Reshaping a minibinder for phosphoadenosine 5'-phosphosulfate reductase

A surface that mixes oily side chains with charged ones poses a double problem. Covering the oily parts releases water, but any polar group buried along with them needs a new partner. This site on phosphoadenosine 5'-phosphosulfate reductase from Prochlorococcus is such a surface, mostly helical, with leucines and alanines lying among acidic and basic residues.

The target sequence is: MKKESKDNYINDLRNAAQLPQPALMKSINETSKDLEKLSPQDQLQWAFEEFDESFVVTTSFGIQSAVLLHMTKELKSSQKPKVIWVDTGYLPKETYDYAEKLTTLFELNLVIAQSPVSPARMEALNGRLWETGVQKDLDKYHQIRKVAPLEKAFSDLNVLCWASGVRKGQTQNRQSMSNIDCIRERLTLRPLLTWSKKDIFYYMEKNKLPQHPLFEQGYSTVGDWHSSGAENTNTKGRSTRFGGLSEECGIHLNT

The starting binder, 65 residues long, is: MLLRILLHLLRHRVRRYPEGDPESAELRRGYETAIRMARPAITSPRSAEKRVEIERYAARVDALR

Computed backbone of the complex, before any changes:
């Protein structure tokens, strides 16, 4: 190849590398179709065998969290993947108690992700971002407390693939999701994507898994104490979070 | 990171084409070639350009299906 032709070829590759990756996305979609034929446990097994130390499981230690964590405990391997939990510094005591209980019971390889900015310092510098009623402030709250600490943990651990307990029926954004997808240059695996509340219930009953303490008080979701509430005739599901302002915390969005 | 993801997905794809099956031998060899291109490219300073090159090669292998 003449020098000018080689330079044009290299420039073409450089330009294409800045564009959406349709062949990679096709491969992701085909892989997702393969995985959706598997049980959640076999999907987790696939990811751990494929990615090894670059595979992690994330958890909120919430209402349904014991299911995915128990499946993680039951993986057929001499080692278990790391489990990442984002401690916002605003979780209810019951969630900290539950996290300790499940970590011990399942012998989890737990990694706690926290912001380097303490809740007290964040409030002194920014105010109570969750109380302003402004979406931009809520986004900043989530960035400081959840998104940035999670990204740092993913970077520190060289994560390529992460599993979560996401289910289609939990929010409107989740209804279009696939079993595996690419978010911010990492694969996300959603082994429970198609599971109903009944599937979750039967699995927990069959395996005698402890439930989050707030479940019996009528909570259907649990996050930070200032943004969580029990269901009633006027509020249900994740719409009880942040006074109904946001159903997603940004971790699962392509932004 | 995208090239490492591509490598893992190519390894998954090869499992569809068992060794010793003459009907899939060309496809298997093609995807195995893409994997051999990808492994050394991961540490390249030009890994992004090499990812595109490997994606284009894999697309030509896909066309044989």
């Amino acid at each position: 190849m003449k020098k000018e032709s080689k330079d044009n070829y290299i420039n073409d590759l450089r330009n294409a590398a800045q564009l959406p990756q349709p062949a990679l996305m096709k491969s992701i979609n085909e892989t997702s179709k393969d995985l959706e034929k598997l049980s959640p446990q076999d999907q987790l097994q696939w990811a751990f065998e494929e990615f090894d130390e670059s595979f992690v499981v994330t958890t909120s230690f919430g209402i349904q969290s014991a299911v995915l964590l128990h499946m993680t405990k039951e993986l057929k391997s001499s080692q278990k993947p790391k489990v990442i939990w984002v401690d916002t510094g605003y979780l209810p005591k019951e969630t900290y108690d539950y996290a300790e209980k499940l970590t011990t019971l399942f012998e989890l390889n737990l990694v706690i992700a926290q912001s380097p900015v303490s809740p007290a310092r964040m409030e002194a510098l920014n105010g109570r971002l969750w109380e302003t009623g402004v979406q931009k402030d809520l986004d900043k709250y989530h960035q400081i407390r959840k998104v940035a600490p999670l990204e740092k943990a993913f970077s520190d651990l060289n994560v390529l693939c992460w599993a979560s307990g996401v289910r289609k029926g939990q929010t409107q954004n989740r209804q279009s999701m696939s079993n595996i997808d690419c978010i911010r240059e990492r694969l996300t695996l959603r082994p429970l994507l198609t599971w109903s509340k009944k599937d979750i219930f039967y699995y927990m009953e069959k395996n005698k898994l402890p439930q989050h303490p707030l479940f019996e008080q009528g909570y259907s979701t649990v996050g930070d104490w200032h943004s969580s509430g029990a269901e009633n005739t006027n509020t249900k599901g994740r719409s009880t979070r942040f006074g109904g302002l946001s159903e997603e915390c940004g971790i699962h969005l392509n932004t | 990171m995208l090239l490492r993801i591509l490598l893992h997905l190519l390894r998954h794809r090869v499992r569809r084409y068992p060794e010793g099956d003459p009907e899939s031998a060309e496809l298997r060899r093609g995807y195995e070639t893409a994997i051999r291109m990808a492994r050394p490219a991961i540490t390249s300073p030009r890994s992004a350009e090499k990812r595109v090159e490997i994606e284009r090669y894999a697309a030509r292998v896909d066309a044989l299906r």

All structures and binding effects here are model predictions, so experiments might tell a different story.

The binder meets the target mainly through two helices. Helix 1 runs past target Leu160, Leu187 and Leu24 toward Trp46 and the acidic Glu30, Asp34 and Glu50. Helix 3 lies along the target stretch from Tyr9 to Leu24. Each variant is made from the current lead, initially the starting binder, and is judged against it.

Arg4→Pro, in binder helix 1, is predicted to diminish binding. Either residue rests against target Leu160, so the contacts do not explain the difference. Proline lacks a backbone amide hydrogen and restricts the chain, which may disturb the start of the helix. Arg4 stays.

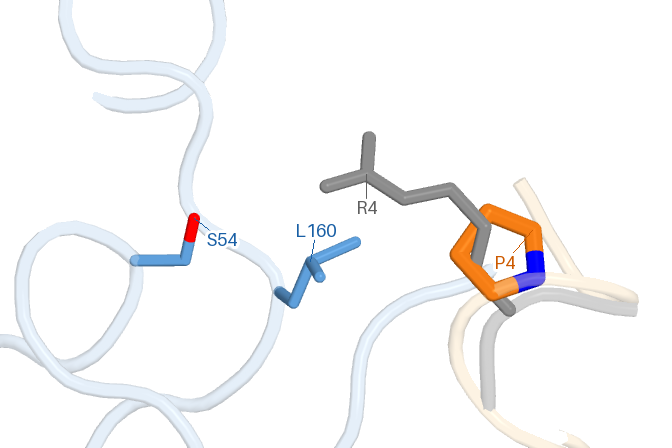
Binder Arg4→Pro beside target Ser54 and Leu160, with the old side chain gray, the new one orange and target residues blue. Dashes in these pictures mark polar contacts in a single prediction; the text follows the consensus of the predictions, so the two can differ.

Leu6→Phe, also in helix 1, ranks far worse. The leucine lies against target Leu24, whereas the phenylalanine variant cannot be placed reliably on the target. The larger ring may be hard to accommodate in this sequence, though there are no new contacts to check that against. The edit is dropped.

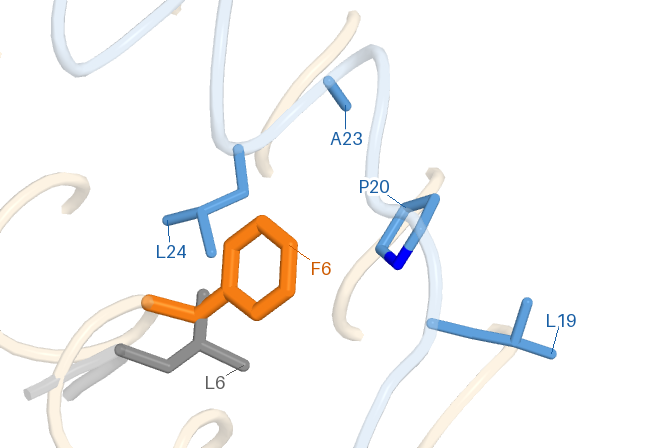
Binder Leu6→Phe with target Leu19, Pro20, Ala23 and Leu24.

With Ala59→Glu in helix 3, predicted affinity is essentially unchanged. The alanine has no consistent partner, while glutamate reaches target Ala23. Meanwhile binder Glu55 loses its hydrogen bond to the backbone of target Leu24, so gain and loss may cancel. The current lead keeps alanine.

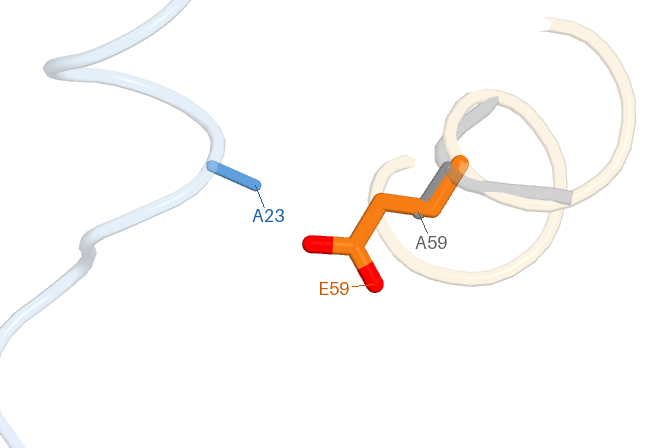
Binder Ala59→Glu beside target Ala23.

Arg51→Phe, in helix 3, is predicted to boost binding. Arginine hydrogen-bonds to the backbone of target Ala17, and the ring instead lies against Gln21 in a target loop. Elsewhere, binder Ile5 gains contact with target Glu185, binder Leu9 meets target Leu187, and binder Glu55 bonds to the backbone of target Ala23. In exchange, binder Leu2 leaves target Leu24, and binder Glu49 loses its packing and salt bridge with target Arg14. A rigid ring may suit this spot better than a long charged chain, although the wider adjustments could contribute too. This variant becomes the current lead.

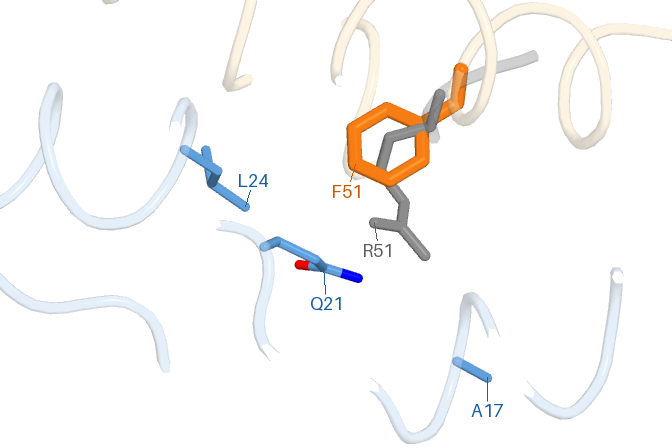
Binder Arg51→Phe with target Ala17, Gln21 and Leu24.

Leu6→Phe, now made alongside binder Phe51, ranks better. Where leucine touches only target Leu24, the ring also covers target Ala23, plausibly burying more nonpolar surface. The only sequence difference from the earlier attempt is at binder position 51, so the value of this edit depends on that residue. Both positions face the same short stretch of target and may influence each other's fit. Phe6 is carried forward.

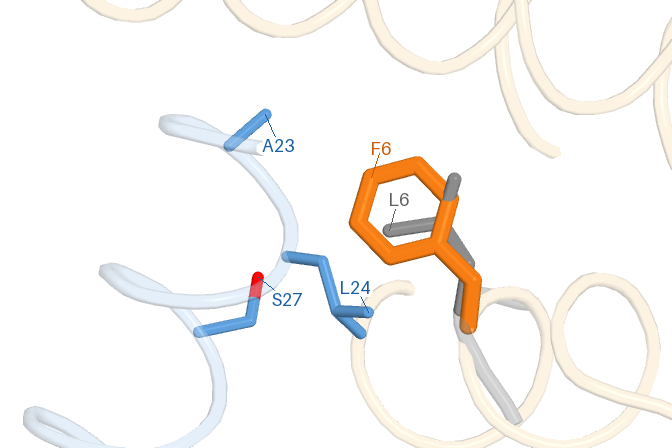
Binder Leu6→Phe with target Ala23, Leu24 and Ser27.

Predicted affinity decreases sharply with Leu9→Ala in helix 1. The leucine nestles among target Ser27, Ile28, Thr31 and Leu187, bridging a helix and a strand. With alanine, no dependable bound arrangement emerges. A methyl group is probably too small to fill that space, and Leu9 is retained.

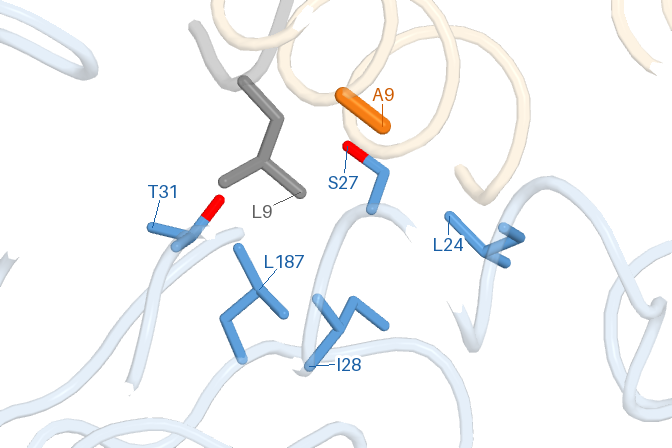
Binder Leu9→Ala among target Leu24, Ser27, Ile28, Thr31 and Leu187.

Ile5→Gln, one helical turn earlier, ranks much worse. Isoleucine sits against the target strand at Arg186 and Leu187. Glutamine touches target Leu160 and Leu187 and hydrogen-bonds to the backbone of target Glu185, while binder Met1 loses contact with target Leu160 and Arg186. The new bond apparently cannot repay the disrupted packing and the cost of drawing an amide out of water. Isoleucine stays.

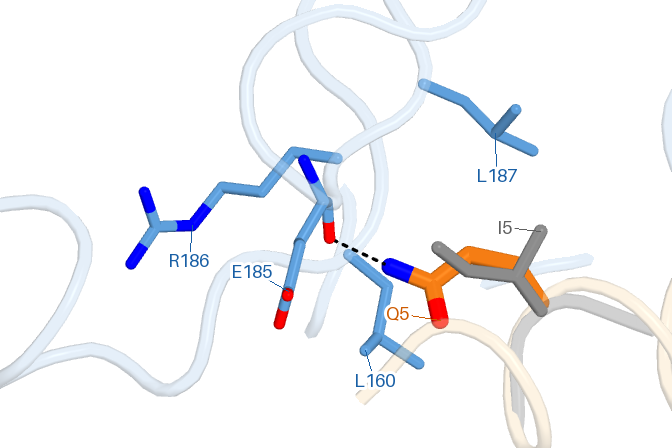
Binder Ile5→Gln with target Leu160, Glu185, Arg186 and Leu187.

Glu55→Phe, in helix 3, is predicted to diminish binding greatly. Glutamate touches target Gln21 and Ala23 and hydrogen-bonds to the backbone of target Ala23 and Leu24. These begin a helix, where exposed amide hydrogens welcome a carboxylate. Phenylalanine contacts target Gln21 and Leu24 but cannot make those bonds, which probably explains much of the loss. Binder Phe51 also parts from target Gln21. New contacts from binder Phe6 to target Ser27 and binder Val52 to target Ala17 do not compensate, and the edit is discarded.

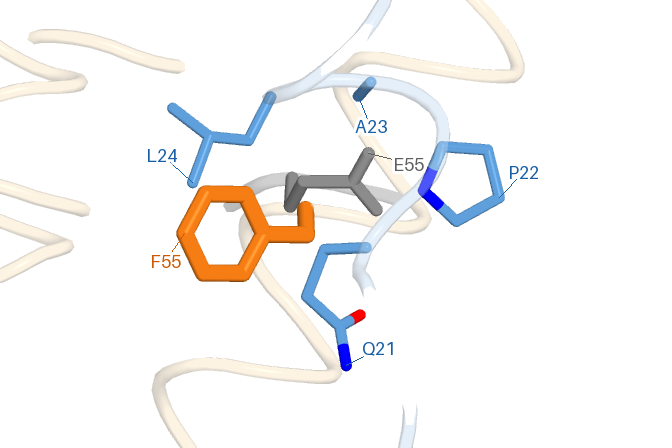
Binder Glu55→Phe with target Gln21, Pro22, Ala23 and Leu24.

Arg16→Lys, in helix 1, ranks about level with the current lead. Arginine forms salt bridges with target Glu30 and Asp34, while lysine pairs with and rests on Asp34 alone. Among other shifts, binder Arg13 gains a salt bridge to target Asp34, and binder Glu55 loses its bond to the backbone of target Ala23. Either positive side chain seems adequate beside these acids, and Arg16 remains.

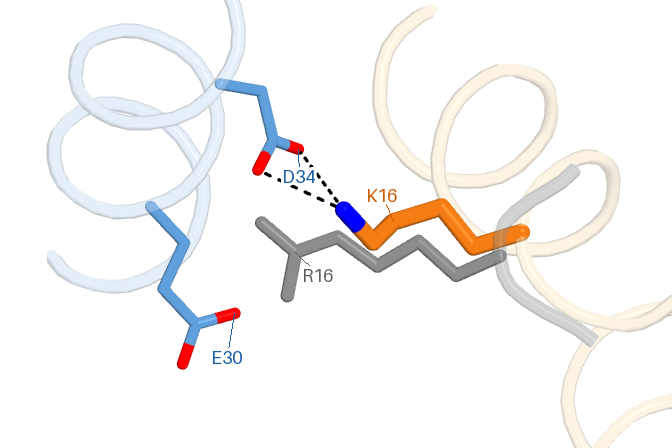
Binder Arg16→Lys beside target Glu30 and Asp34.

With Phe6→Met in helix 1, predicted affinity decreases. The ring covers target Ala23 and Leu24, but methionine only grazes Leu24. Since leucine also trails phenylalanine once binder Phe51 is present, a broad, flat surface appears to matter beyond simple hydrophobicity. Phe6 is kept.

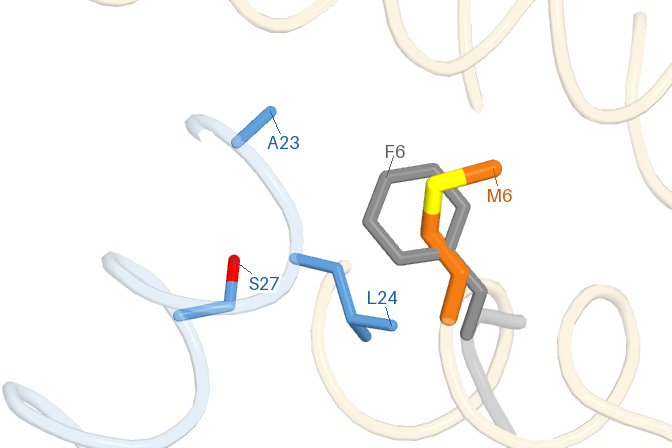
Binder Phe6→Met with target Ala23, Leu24 and Ser27.

His12→Gln, in helix 1, ranks far worse. Histidine fits against target Thr31 and Trp46 while hydrogen-bonding to target Asp34 and Trp46. The glutamine variant has no trustworthy placement. Its amide can both donate and accept hydrogen bonds, so what is missing may be the ring's shape and fixed bonding geometry. The current lead stands.

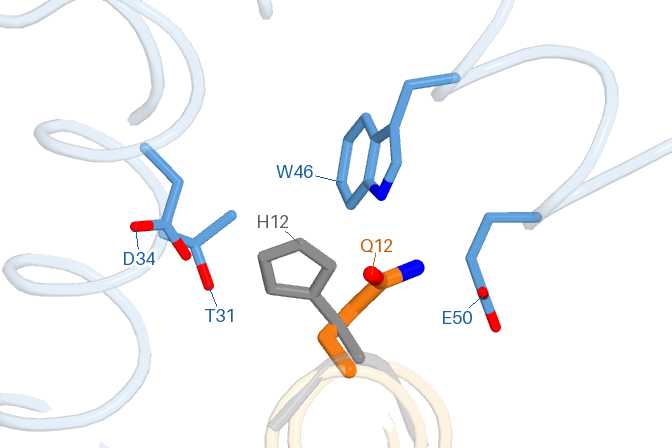
Binder His12→Gln, overlaid on the earlier design's pose, with target Thr31, Asp34, Trp46 and Glu50.

Arg16→Ile, in helix 1, is predicted to diminish binding. Salt bridges to target Glu30 and Asp34 give way to a glancing contact with Asp34, although binder Leu9 gains contact with target Trp46. Taken with the neutral lysine result, this suggests that positive charge is the useful property here. The edit is set aside.

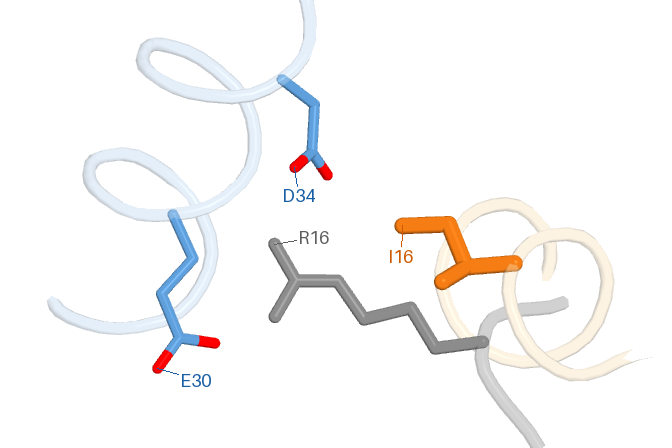
Binder Arg16→Ile beside target Glu30 and Asp34.

Phe51→Lys, in binder helix 3, brings a large decrease in predicted affinity. The ring lies on target Gln21, and with lysine the binder's position becomes uncertain. Positive charge alone is an incomplete explanation, because the starting binder docks with arginine here. However, both variants that combine binder Phe6 with a basic residue at 51 fare very poorly, again suggesting that the positions are coupled. The phenylalanine stays.

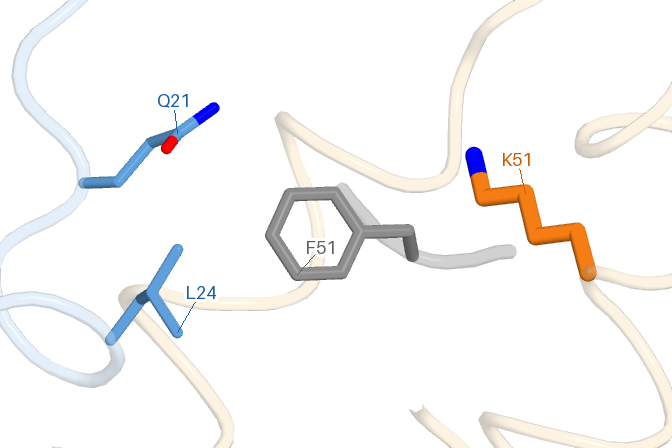
Binder Phe51→Lys, overlaid on the earlier design's pose, with target Gln21 and Leu24.

Arg65→Glu, at the binder's C-terminus, leaves predicted binding about the same. Arginine pairs with target Glu30 but sits near the like charge of target Lys26. Glutamate forms a salt bridge with that lysine instead. However, binder Arg13 then loses its bridge to target Glu30 and lies against target Lys26, so the repulsion seems merely to move. Arg65 is retained.

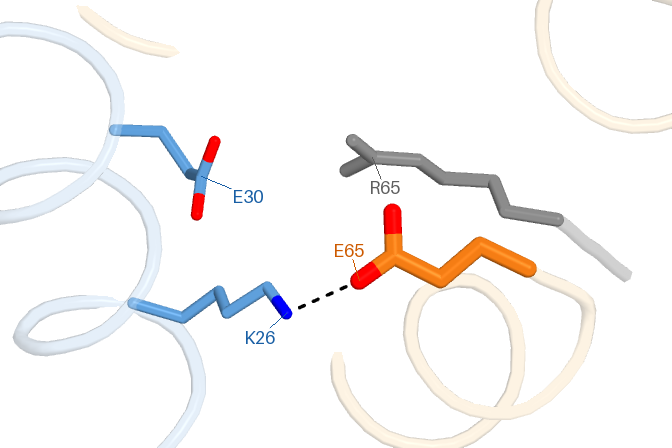
Binder Arg65→Glu with target Lys26 and Glu30.

Predicted affinity increases with Glu55→Asp in helix 3. Aspartate preserves the hydrogen bonds to the backbone of target Ala23 and Leu24, still touches target Gln21 and Ala23, and adds contact with target Pro22. Shorter by a methylene group, it may cap the target helix more snugly while giving up less flexibility on binding. This variant becomes the current lead.

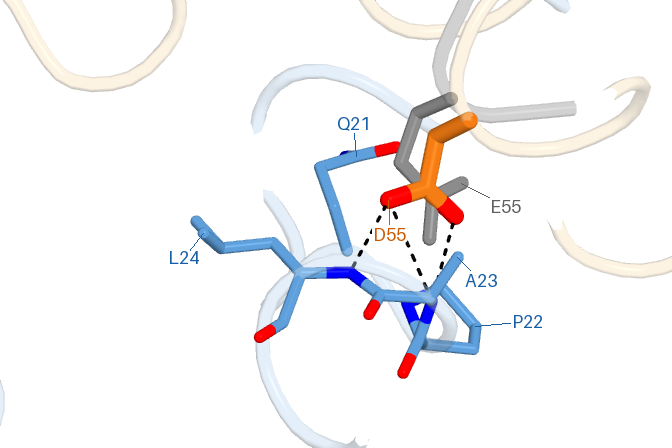
Binder Glu55→Asp with target Gln21, Pro22, Ala23 and Leu24.

Glu53→Val, also in helix 3, ranks much worse. Glutamate hydrogen-bonds to target Tyr9 and lies against target Leu13, whereas valine finds no lasting partner. The binder shifts: its Val52 leaves target Ala16, its Arg13 stops packing against target Glu30, and its Arg16 settles against target Asp34. The glutamate's reach and polar tip probably help hold the binder in register, and it is kept.

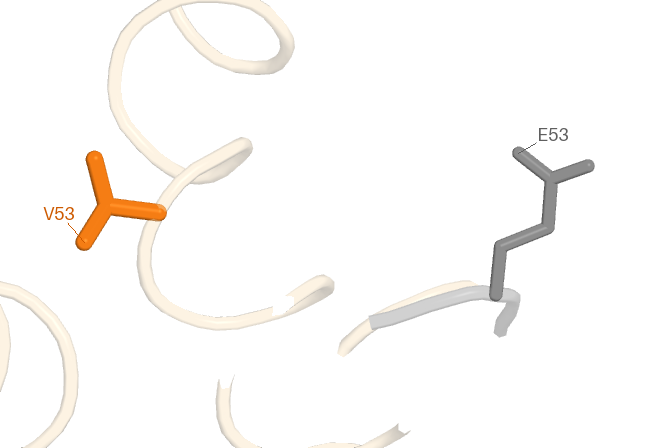
Binder Glu53→Val, with the old binder overlaid on the new pose and no target residue near enough to draw.

His12→Lys, in helix 1, is predicted to diminish binding severely. Histidine engages target Thr31, Asp34 and Trp46, but the lysine variant yields no reliable complex. Although lysine could in principle pair with the aspartate, it fares poorly just as glutamine does, which points again to a need for the compact, hydrogen-bonding ring. His12 stays.

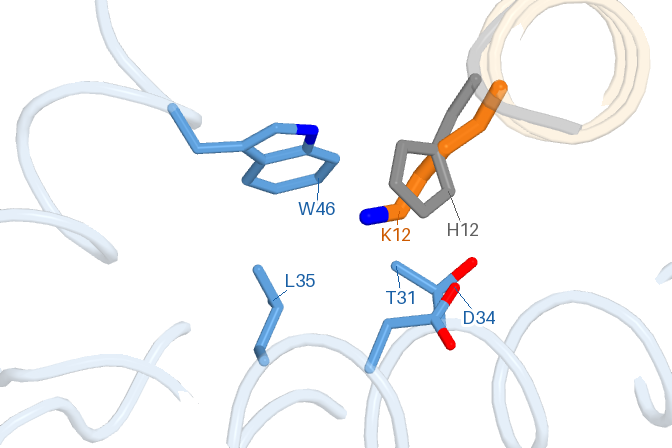
Binder His12→Lys, overlaid on the earlier design's pose, with target Thr31, Asp34, Leu35 and Trp46.

The best design overall carries Arg51→Phe, Leu6→Phe and Glu55→Asp. It ranks far better than the starting binder, and its interface is predicted with confidence.

Its sequence is: MLLRIFLHLLRHRVRRYPEGDPESAELRRGYETAIRMARPAITSPRSAEKFVEIDRYAARVDALR

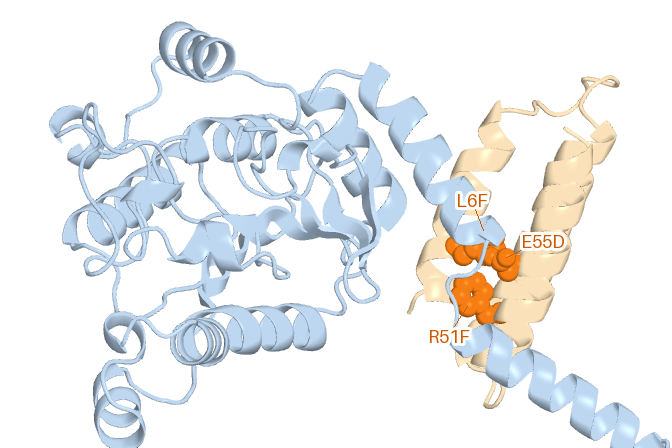
The whole final complex, with the target pale blue, the binder pale orange and the side chains that differ from the start as orange spheres.

Along binder helix 1, the predictions favor nonpolar bulk followed by polar partners. Binder Ile5 covers target Leu160, Arg186 and Leu187, and binder Leu9 fills the space by target Ser27, Ile28 and Thr31. Histidine at binder position 12 suits target Asp34 and Trp46, while arginine or lysine at 16 complements target Asp34.

Around target Gln21 to Leu24, the predictions favor phenylalanines at binder positions 6 and 51, with the former helping only when the latter is present. They also favor a carboxylate at binder position 55, preferably aspartate, to meet the target's exposed backbone, and glutamate at 53 to reach target Tyr9. Binder positions 59 and 65 appear indifferent to the edits tried.

The changes to avoid, on these predictions, are proline at binder position 4, a polar amide at 5, a small residue at 9, flexible substitutes for histidine at 12, loss of charge at 16, and a basic residue at 51 alongside Phe6. Replacing the hydrogen-bonding acids at 53 or 55 with hydrophobic side chains is also strongly disfavored.